Substitutions in a nanobody against a Drexlerviridae tail fiber protein

The target is a tail fiber protein from Drexlerviridae.

Target sequence: MRKLTRDEERFKSCLKKSKSKTIHLSTNGSQLFWYFKDVDQTGWHPETITDLIRDDLIQIRLMVGGGAGVAYYQGITWSK

Starting nanobody, numbered sequentially like the target: EVQLVESGGGQVETGGSLRLSCQASGSLSSYLLIAWFRQRPGKEREFVATIFIRGGSTTYGSSVKGRFTISRDNAKSTVYLQMNSLKPEDTAVYYCYALARYSFSWGQGTQVTVSS

Folding the sequences together gives this model.
């Protein structure tokens, strides 16, 4: 298992706190970011989440693109 | 590796239109989303528009909503940005961005210049 970046450590911590285990993709008009609706924390750049998936550090049960620009990854677990 | 090739940039007068194209390697179905960003002179790169591949839903930056339309052609593995009612402040290098499950990539950029 590779060394985690600061943002990846923060994601791991927030994932432990989250009851929904679900992140949502959003925009503030200038950037795209993932965030947990049930954890009061700054979100993550899309690339951070992609790197975690690519390196098998997290698994996602369901990836959904929704209407009105809403997309979410559901059932997130940290790999052992 | 994901490779993206932008085209369609150029010079146009205020009020004019341009259509940008972003051809992505492989099938579009392999991506979560394809988006356009731009970098205006002296500014940081900013979000313009995205299309979520699975659902087909679209989202726009506040400064372009109502004027720009993002769309796709699955057969050509291409995403388009139709830019209407162009303004001088739309002058920028426009970048295609692709986000997939295991990778992401930026295109090389295409210049759009809107003259008064």
């Amino acid at each position: 298992m590779r060394k985690l970046t600061r943002d990846e450590e923060r994601f791991k911590s927030c994932l432990k706190k989250s009851k929904s285990k679900t992140i949502h993709l959003s925009t503030n008009g200038s950037q795209l970011f993932w965030y947990f609706k049930d954890v009061d924390q700054t979100g993550w750049h899309p690339e951070t989440i992609t790197d975690l998936i690519r390196d098998d550090l997290i698994q996602i049960r369901l990836m959904v693109g929704g209407g009105a620009g809403v997309a979410y990854y559901q059932g997130i677990t940290w790999s052992k | 590796e994901v490779q993206l090739v932008e085209s369609g940039g150029g010079q146009v007068e205020t009020g004019g239109s341009l259509r940008l194209s972003c051809q992505a390697s492989g099938s579009l179905s392999s991506y979560l989303l394809i988006a356009w960003f731009r970098q205006r002179p002296g500014k940081e790169r900013e979000f313009v528009a995205t299309i979520f591949i699975r659902g087909g839903s679209t989202t726009y930056g506040s400064s372009v909503k109502g004027r720009f339309t993002i769309s796709r052609d699955n057969a050509k593995s291409t995403v388009y940005l139709q830019m209407n009612s162009l303004k001088p402040e739309d002058t920028a290098v426009y970048y295609c961005y692709a986000l997939a499950r295991y990778s992401f990539s930026w295109g090389q950029g295409t210049q759009v210049t809107v003259s008064s």

All structures here are predicted, and every binding outcome is computed from them rather than measured.

Variant 1. Carrying A to P at position 100 in CDR3, the binder is predicted to interact more weakly with the target than the starting design does. Neither sequence settles into a reliable pose, so contacts cannot explain the difference. Proline restricts the backbone and removes its amide hydrogen, which may suit this loop poorly. The starting design remains the running best.

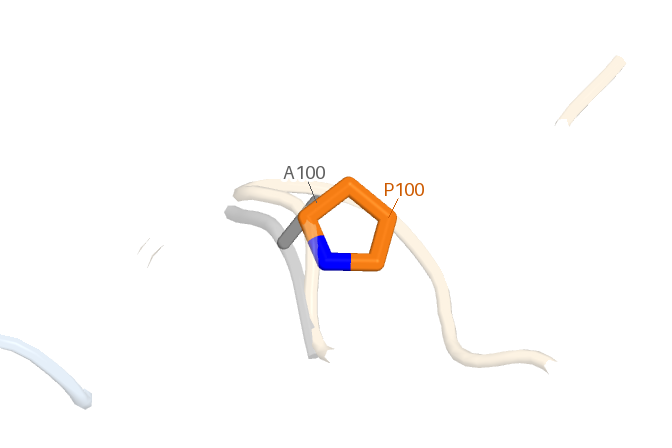
A to P at binder position 100, with the old binder laid onto the new pose, the old side chain gray and the new one orange; target residues, blue in these close-ups, are too distant to be drawn. Dashes in these pictures mark polar contacts in a single prediction; a bond that most other predictions lack is treated as absent in the text.

Variant 2. Given R to E at position 54 in CDR2, the model expects improved binding. A defined pose now appears, in which the binder's E54 rests against target G65 and hydrogen bonds to its backbone. Glycine leaves its backbone accessible to such a partner, although the start offers no dependable contacts for comparison. This variant becomes the running best.

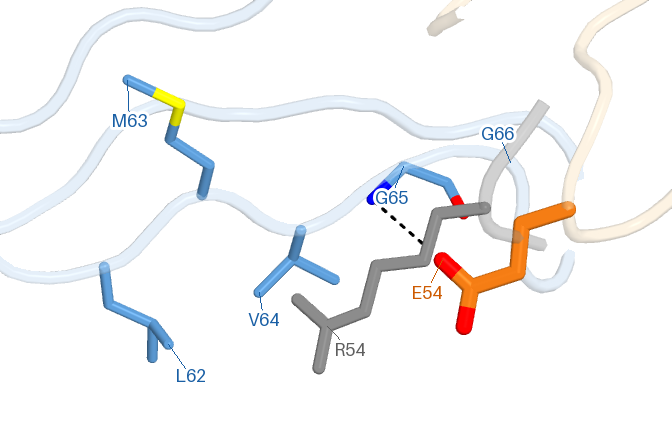
R to E at binder position 54, with target residues L62 through G66.

Variant 3. For predicted binding, A to G at position 100 is highly beneficial. The alanine only grazes target T50 and Y73, whereas the glycine forms a backbone hydrogen bond to T50, on the target's helix. The binder's Y97 also gains a hydrogen bond to target E47, while its E54 loses the bond to G65 and its L32 leaves target Y73. Since glycine outperforms alanine and proline does worse, the loop probably needs freedom or room here to bring its backbone against the helix. G100 is carried forward.

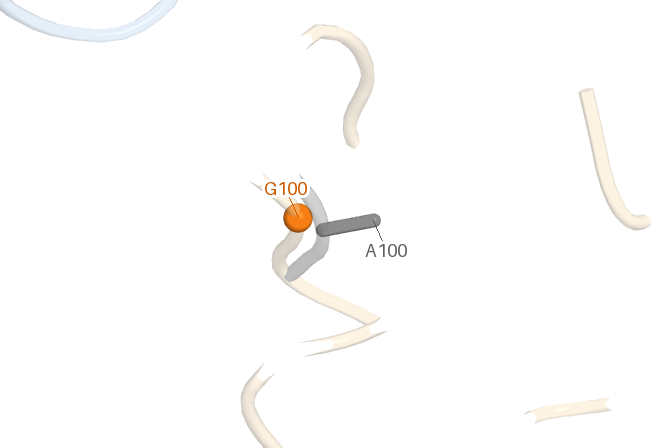
A to G at binder position 100, with no target residue near enough to be drawn.

Variant 4. Carrying F to Y at position 104 in CDR3, the binder improves on the running best in predicted binding. The phenylalanine lies against target E47 and T50. Tyrosine keeps those contacts and reaches target D51, with which it forms a hydrogen bond. A hydroxyl is a natural partner for a carboxylate, and this gain apparently outweighs the loss of a bond between the binder's R101 and the backbone of target I60. Y104 stays.

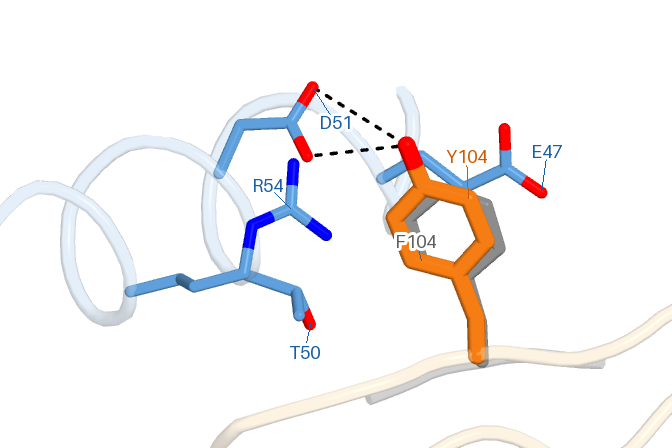
F to Y at binder position 104, with target E47, T50, D51 and R54.

Variant 5. With T to L at position 59 in CDR2, plus R to L at position 101 and S to A at position 103 in CDR3, the modelled interaction is stronger than that of the running best. Position 59 has no lasting contact with the target in either form, and position 103 only brushes target T50. At position 101, arginine lies against target I53 and M63, while leucine lies against M63 and Y73. A nonpolar side chain plausibly suits those neighbors, but the credit cannot be divided among the substitutions. All three enter the running best.

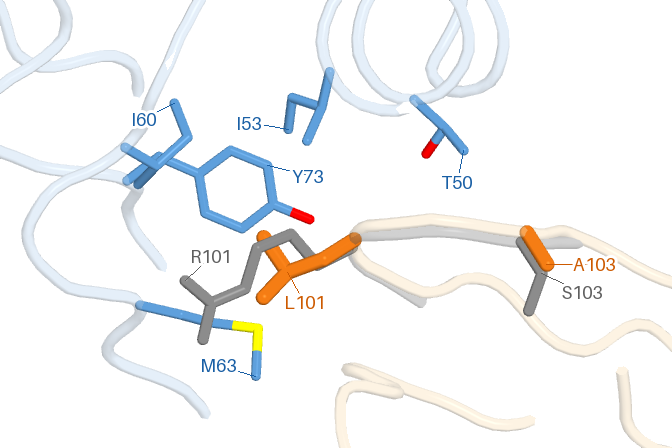
R to L at binder position 101 and S to A at position 103, with target T50, I53, I60, M63 and Y73.

Variant 6. Given L to V at position 32 in CDR1, the model expects diminished binding. The leucine nestles against target W34, M63 and A71, a hydrophobic patch on the strands. Valine retains only M63, and the binder's S57 also loses its packing against target G66. The shorter side chain seems unable to span the patch, and L32 is kept.

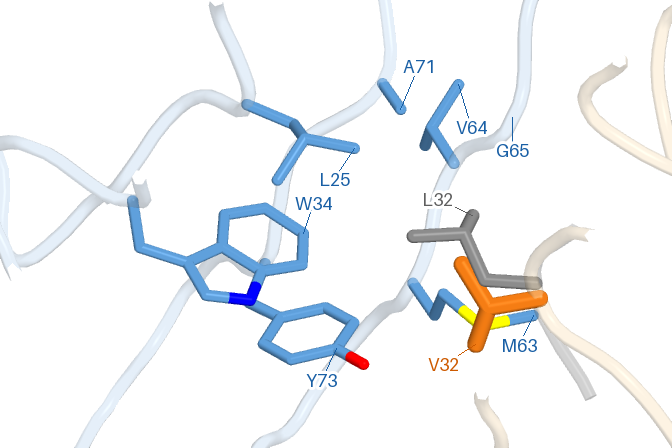
L to V at binder position 32, with target residues including W34, M63 and A71.

Variant 7. Restoring three starting residues, through E to R at position 54, L to T at position 59 and L to R at position 101, is predicted to harm binding. Position 54 goes from skimming target G65 and G66 to skimming G65 alone, and position 59 still has no stable partner. The binder's R101 gives up target Y73, keeps M63, adds I53 and I60, and hydrogen bonds to the I60 backbone. These added contacts do not explain the decline. Placing a charge among nonpolar residues may be costly, but the reversals are not tested separately here. The running best is unchanged.

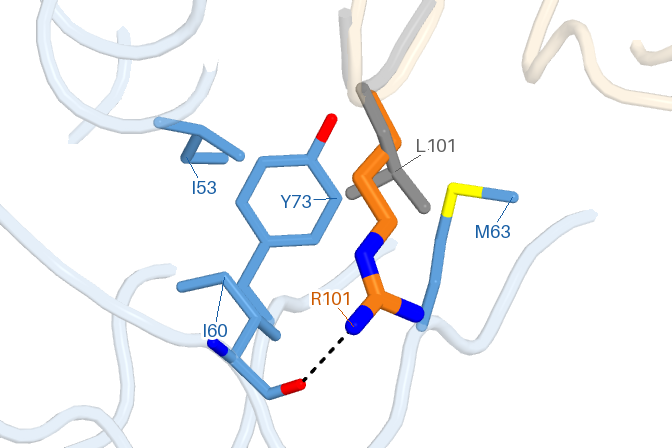
L to R at binder position 101, with target I53, I60, M63 and Y73.

Variant 8. Carrying S to W at position 30 in CDR1, S to N at position 57 in CDR2 and L to I at position 99 in CDR3, the binder is greatly impaired in predicted binding. W30 loses the serine's faint contact with target M63. N57 preserves the hydrogen bond to the backbone of target G66 but rests against G69 instead of G66. I99 keeps the leucine's contact with target P46 and adds E47 and T50. The contacts give no clear reason for so large a drop, and no one substitution can be blamed. None is retained.

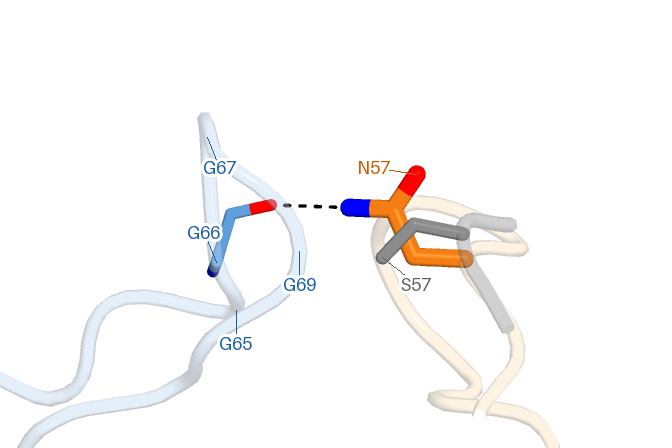
S to N at binder position 57, with target G65, G66, G67 and G69.

Variant 9. With S to E at position 30, the predicted interaction roughly matches that of the running best. Both side chains make only glancing contact with target M63. The position seems peripheral enough to accept a charge without benefiting from it, and the binder keeps S30.

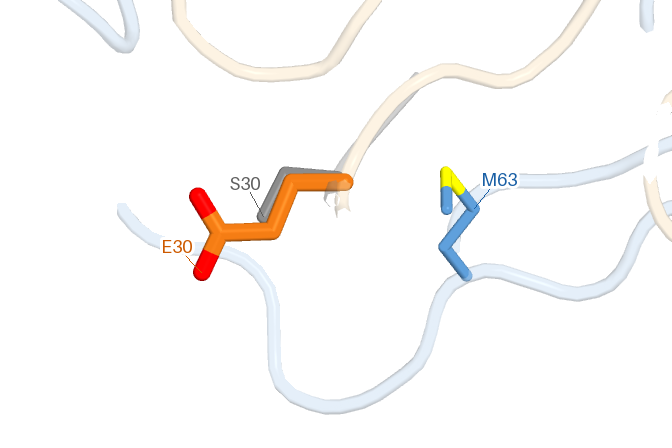
S to E at binder position 30, with target M63.

Variant 10. Given L to H at position 32, the model expects weaker binding. Histidine keeps target M63 and gains both packing and a hydrogen bond with target Y73, but it abandons W34 and A71. The binder's S57 again loses its packing against target G66. Valine gives up the same parts of the patch, which suggests that leucine's nonpolar reach is worth more than a new polar bond nearby. L32 remains.

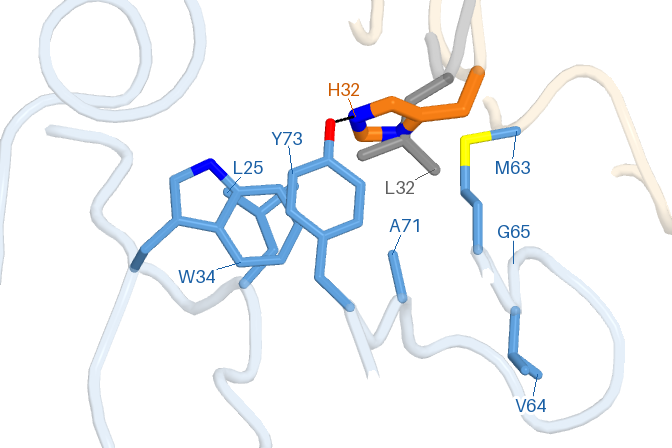
L to H at binder position 32, with target residues including W34, M63, A71 and Y73.

Variant 11. For predicted binding, E to F at position 54 is essentially inconsequential. In the running best, the glutamate only skims target G65 and G66, and phenylalanine does the same while also brushing M63. A negative charge therefore appears unnecessary in this pose. The gain in variant 2 may owe more to removing arginine than to adding glutamate. E54 stays.

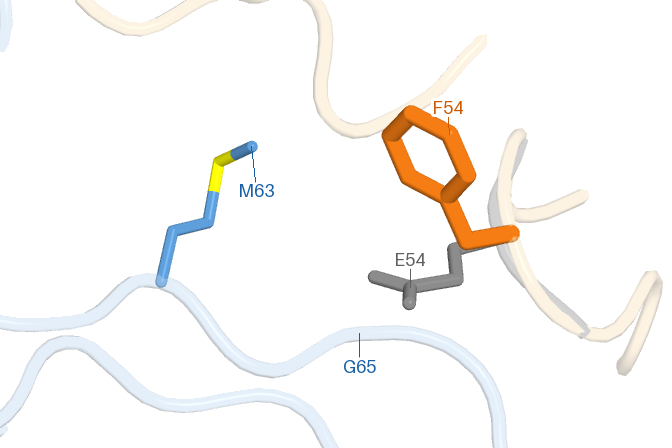
E to F at binder position 54, with target M63 and G65.

Variant 12. Carrying S to L at position 30, the binder is about level with the running best in modelled binding. Like serine and glutamate, leucine merely grazes target M63. With small, charged and hydrophobic side chains faring alike, this position probably contributes little. The substitution is not adopted.

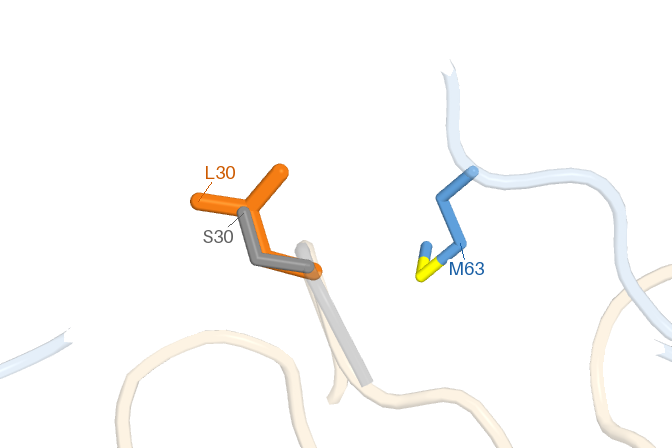
S to L at binder position 30, with target M63.

Variant 13. With L to F at position 101, the binder is expected to bind about as strongly as the running best. Phenylalanine sits against target M63 and Y73, just as leucine does, so this site appears to accept either an aliphatic or an aromatic group. The binder's L32 trades target M63 for G65, and its S57 loses its packing against target G66. That last loss is tolerated here, so it is unlikely to explain variants 6 and 10 by itself. L101 is kept.

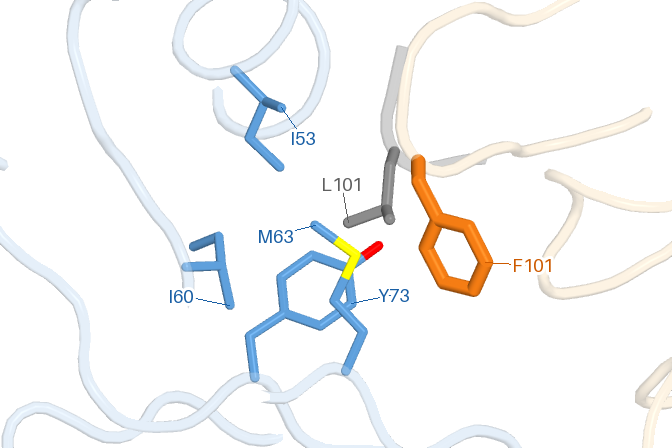
L to F at binder position 101, with target I53, I60, M63 and Y73.

Variant 14. Given L to I at position 33 in CDR1, along with Y to R at position 97 and Y to V at position 102 in CDR3, the model expects sharply diminished binding. I33 rests against target L25, where leucine only brushes target L25 and L32. R97 replaces the tyrosine's hydrogen bond to target E47 with a salt bridge and also contacts P46. V102 meets target R54 instead of I53. Elsewhere, the binder's L101 shifts from target M63 to I53, and its W106 loses a hydrogen bond to target E47. The salt bridge seemingly cannot offset this rearrangement, although the individual effects are unknown. All three substitutions are dropped.

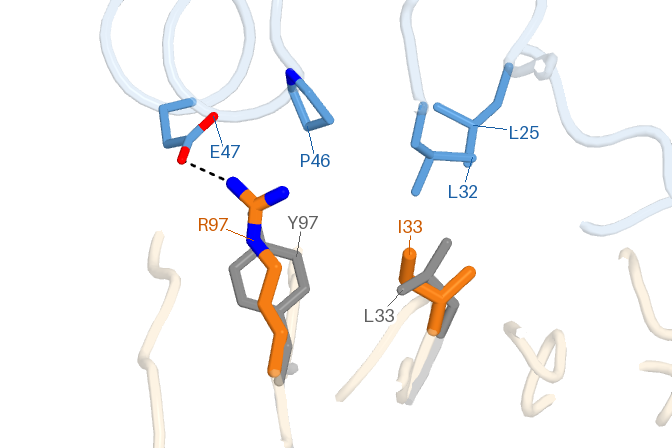
Y to R at binder position 97 and L to I at position 33, with target L25, L32, P46 and E47.

Variant 15. For predicted binding, L to R at position 99 is very harmful. The leucine leans on target P46, and with arginine the model no longer places the binder reliably. A long, charged side chain probably fits poorly against the nonpolar proline ring. The isoleucine in variant 8 also accompanies a large drop, though its role there is unresolved. L99 stays.

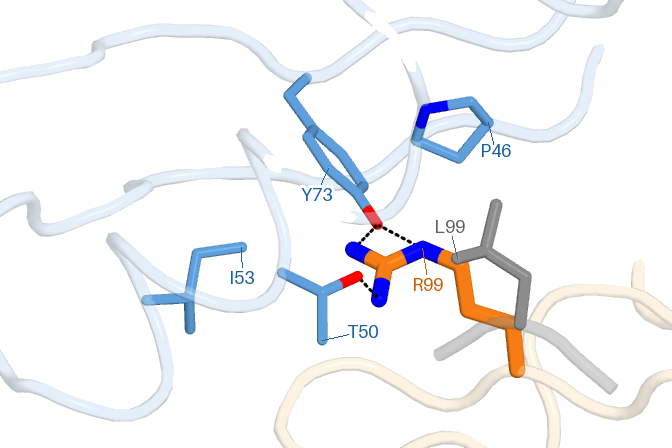
L to R at binder position 99, with target P46, T50, I53 and Y73.

Variant 16. Carrying L to R at position 33, the binder falls far below the running best in predicted binding. The leucine touches target L25 and L32 only lightly, yet replacing it with arginine leaves no trustworthy pose. Such slight contacts do not account for the effect. Arginine may bring a charge too close to those leucines or disturb the nanobody's own structure. L33 is retained.

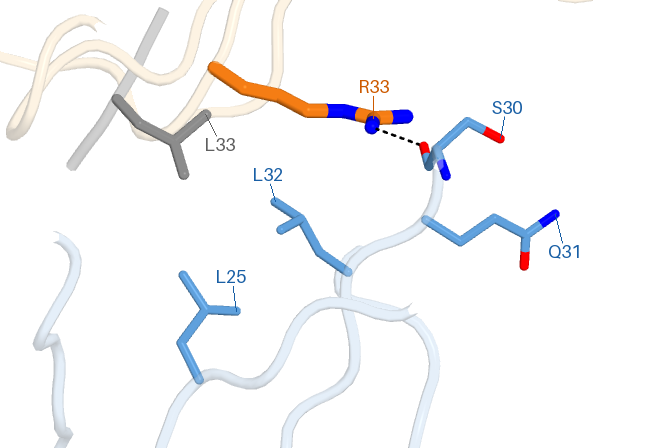
L to R at binder position 33, with target L25, S30, Q31 and L32.

The best design overall is variant 5, which has a confidently modelled interface and is predicted to bind far better than the start. It carries R to E at position 54, T to L at 59, A to G at 100, R to L at 101, S to A at 103 and F to Y at 104.

Final sequence: EVQLVESGGGQVETGGSLRLSCQASGSLSSYLLIAWFRQRPGKEREFVATIFIEGGSTLYGSSVKGRFTISRDNAKSTVYLQMNSLKPEDTAVYYCYALGLYAYSWGQGTQVTVSS

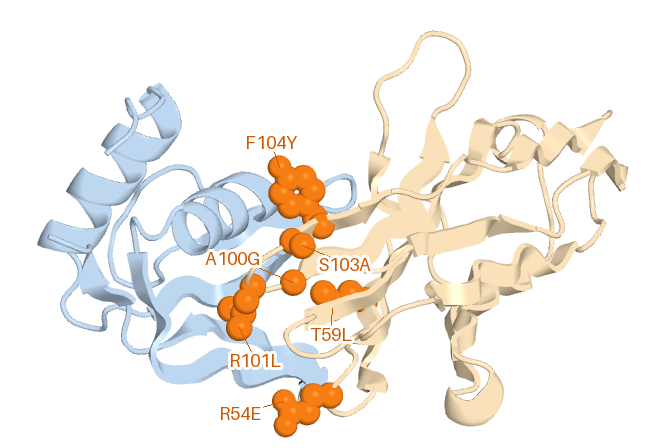
The whole final complex, with the target pale blue, the binder pale orange and the side chains that differ from the start as orange spheres.

Along the target's helix, the predictions favor a CDR3 with glycine at position 100, bonding through its backbone to T50, and tyrosine at position 104, bonding to D51. In this arrangement the binder's Y97 and W106 hydrogen bond to target E47, while its L99 and Y102 cover target P46 and I53.

On the target's strands, they favor nonpolar side chains: leucine at binder position 32 for W34, M63 and A71, and leucine or phenylalanine at position 101 for M63 and Y73. The binder's F52 meets target L25, G66 and A71, and its S57 bonds to the G66 backbone. The framework contributes too, although these residues are never varied: F37 and F47 lie against target L32, and the backbones of R45, F47 and S62 bond to the target's loop from G29 to Q31.

Binder position 30 accepts serine, glutamate or leucine, and position 54 accepts glutamate or phenylalanine. The predictions argue against proline at position 100, valine or histidine at position 32, and arginine at position 54 or, especially, at 33 or 99.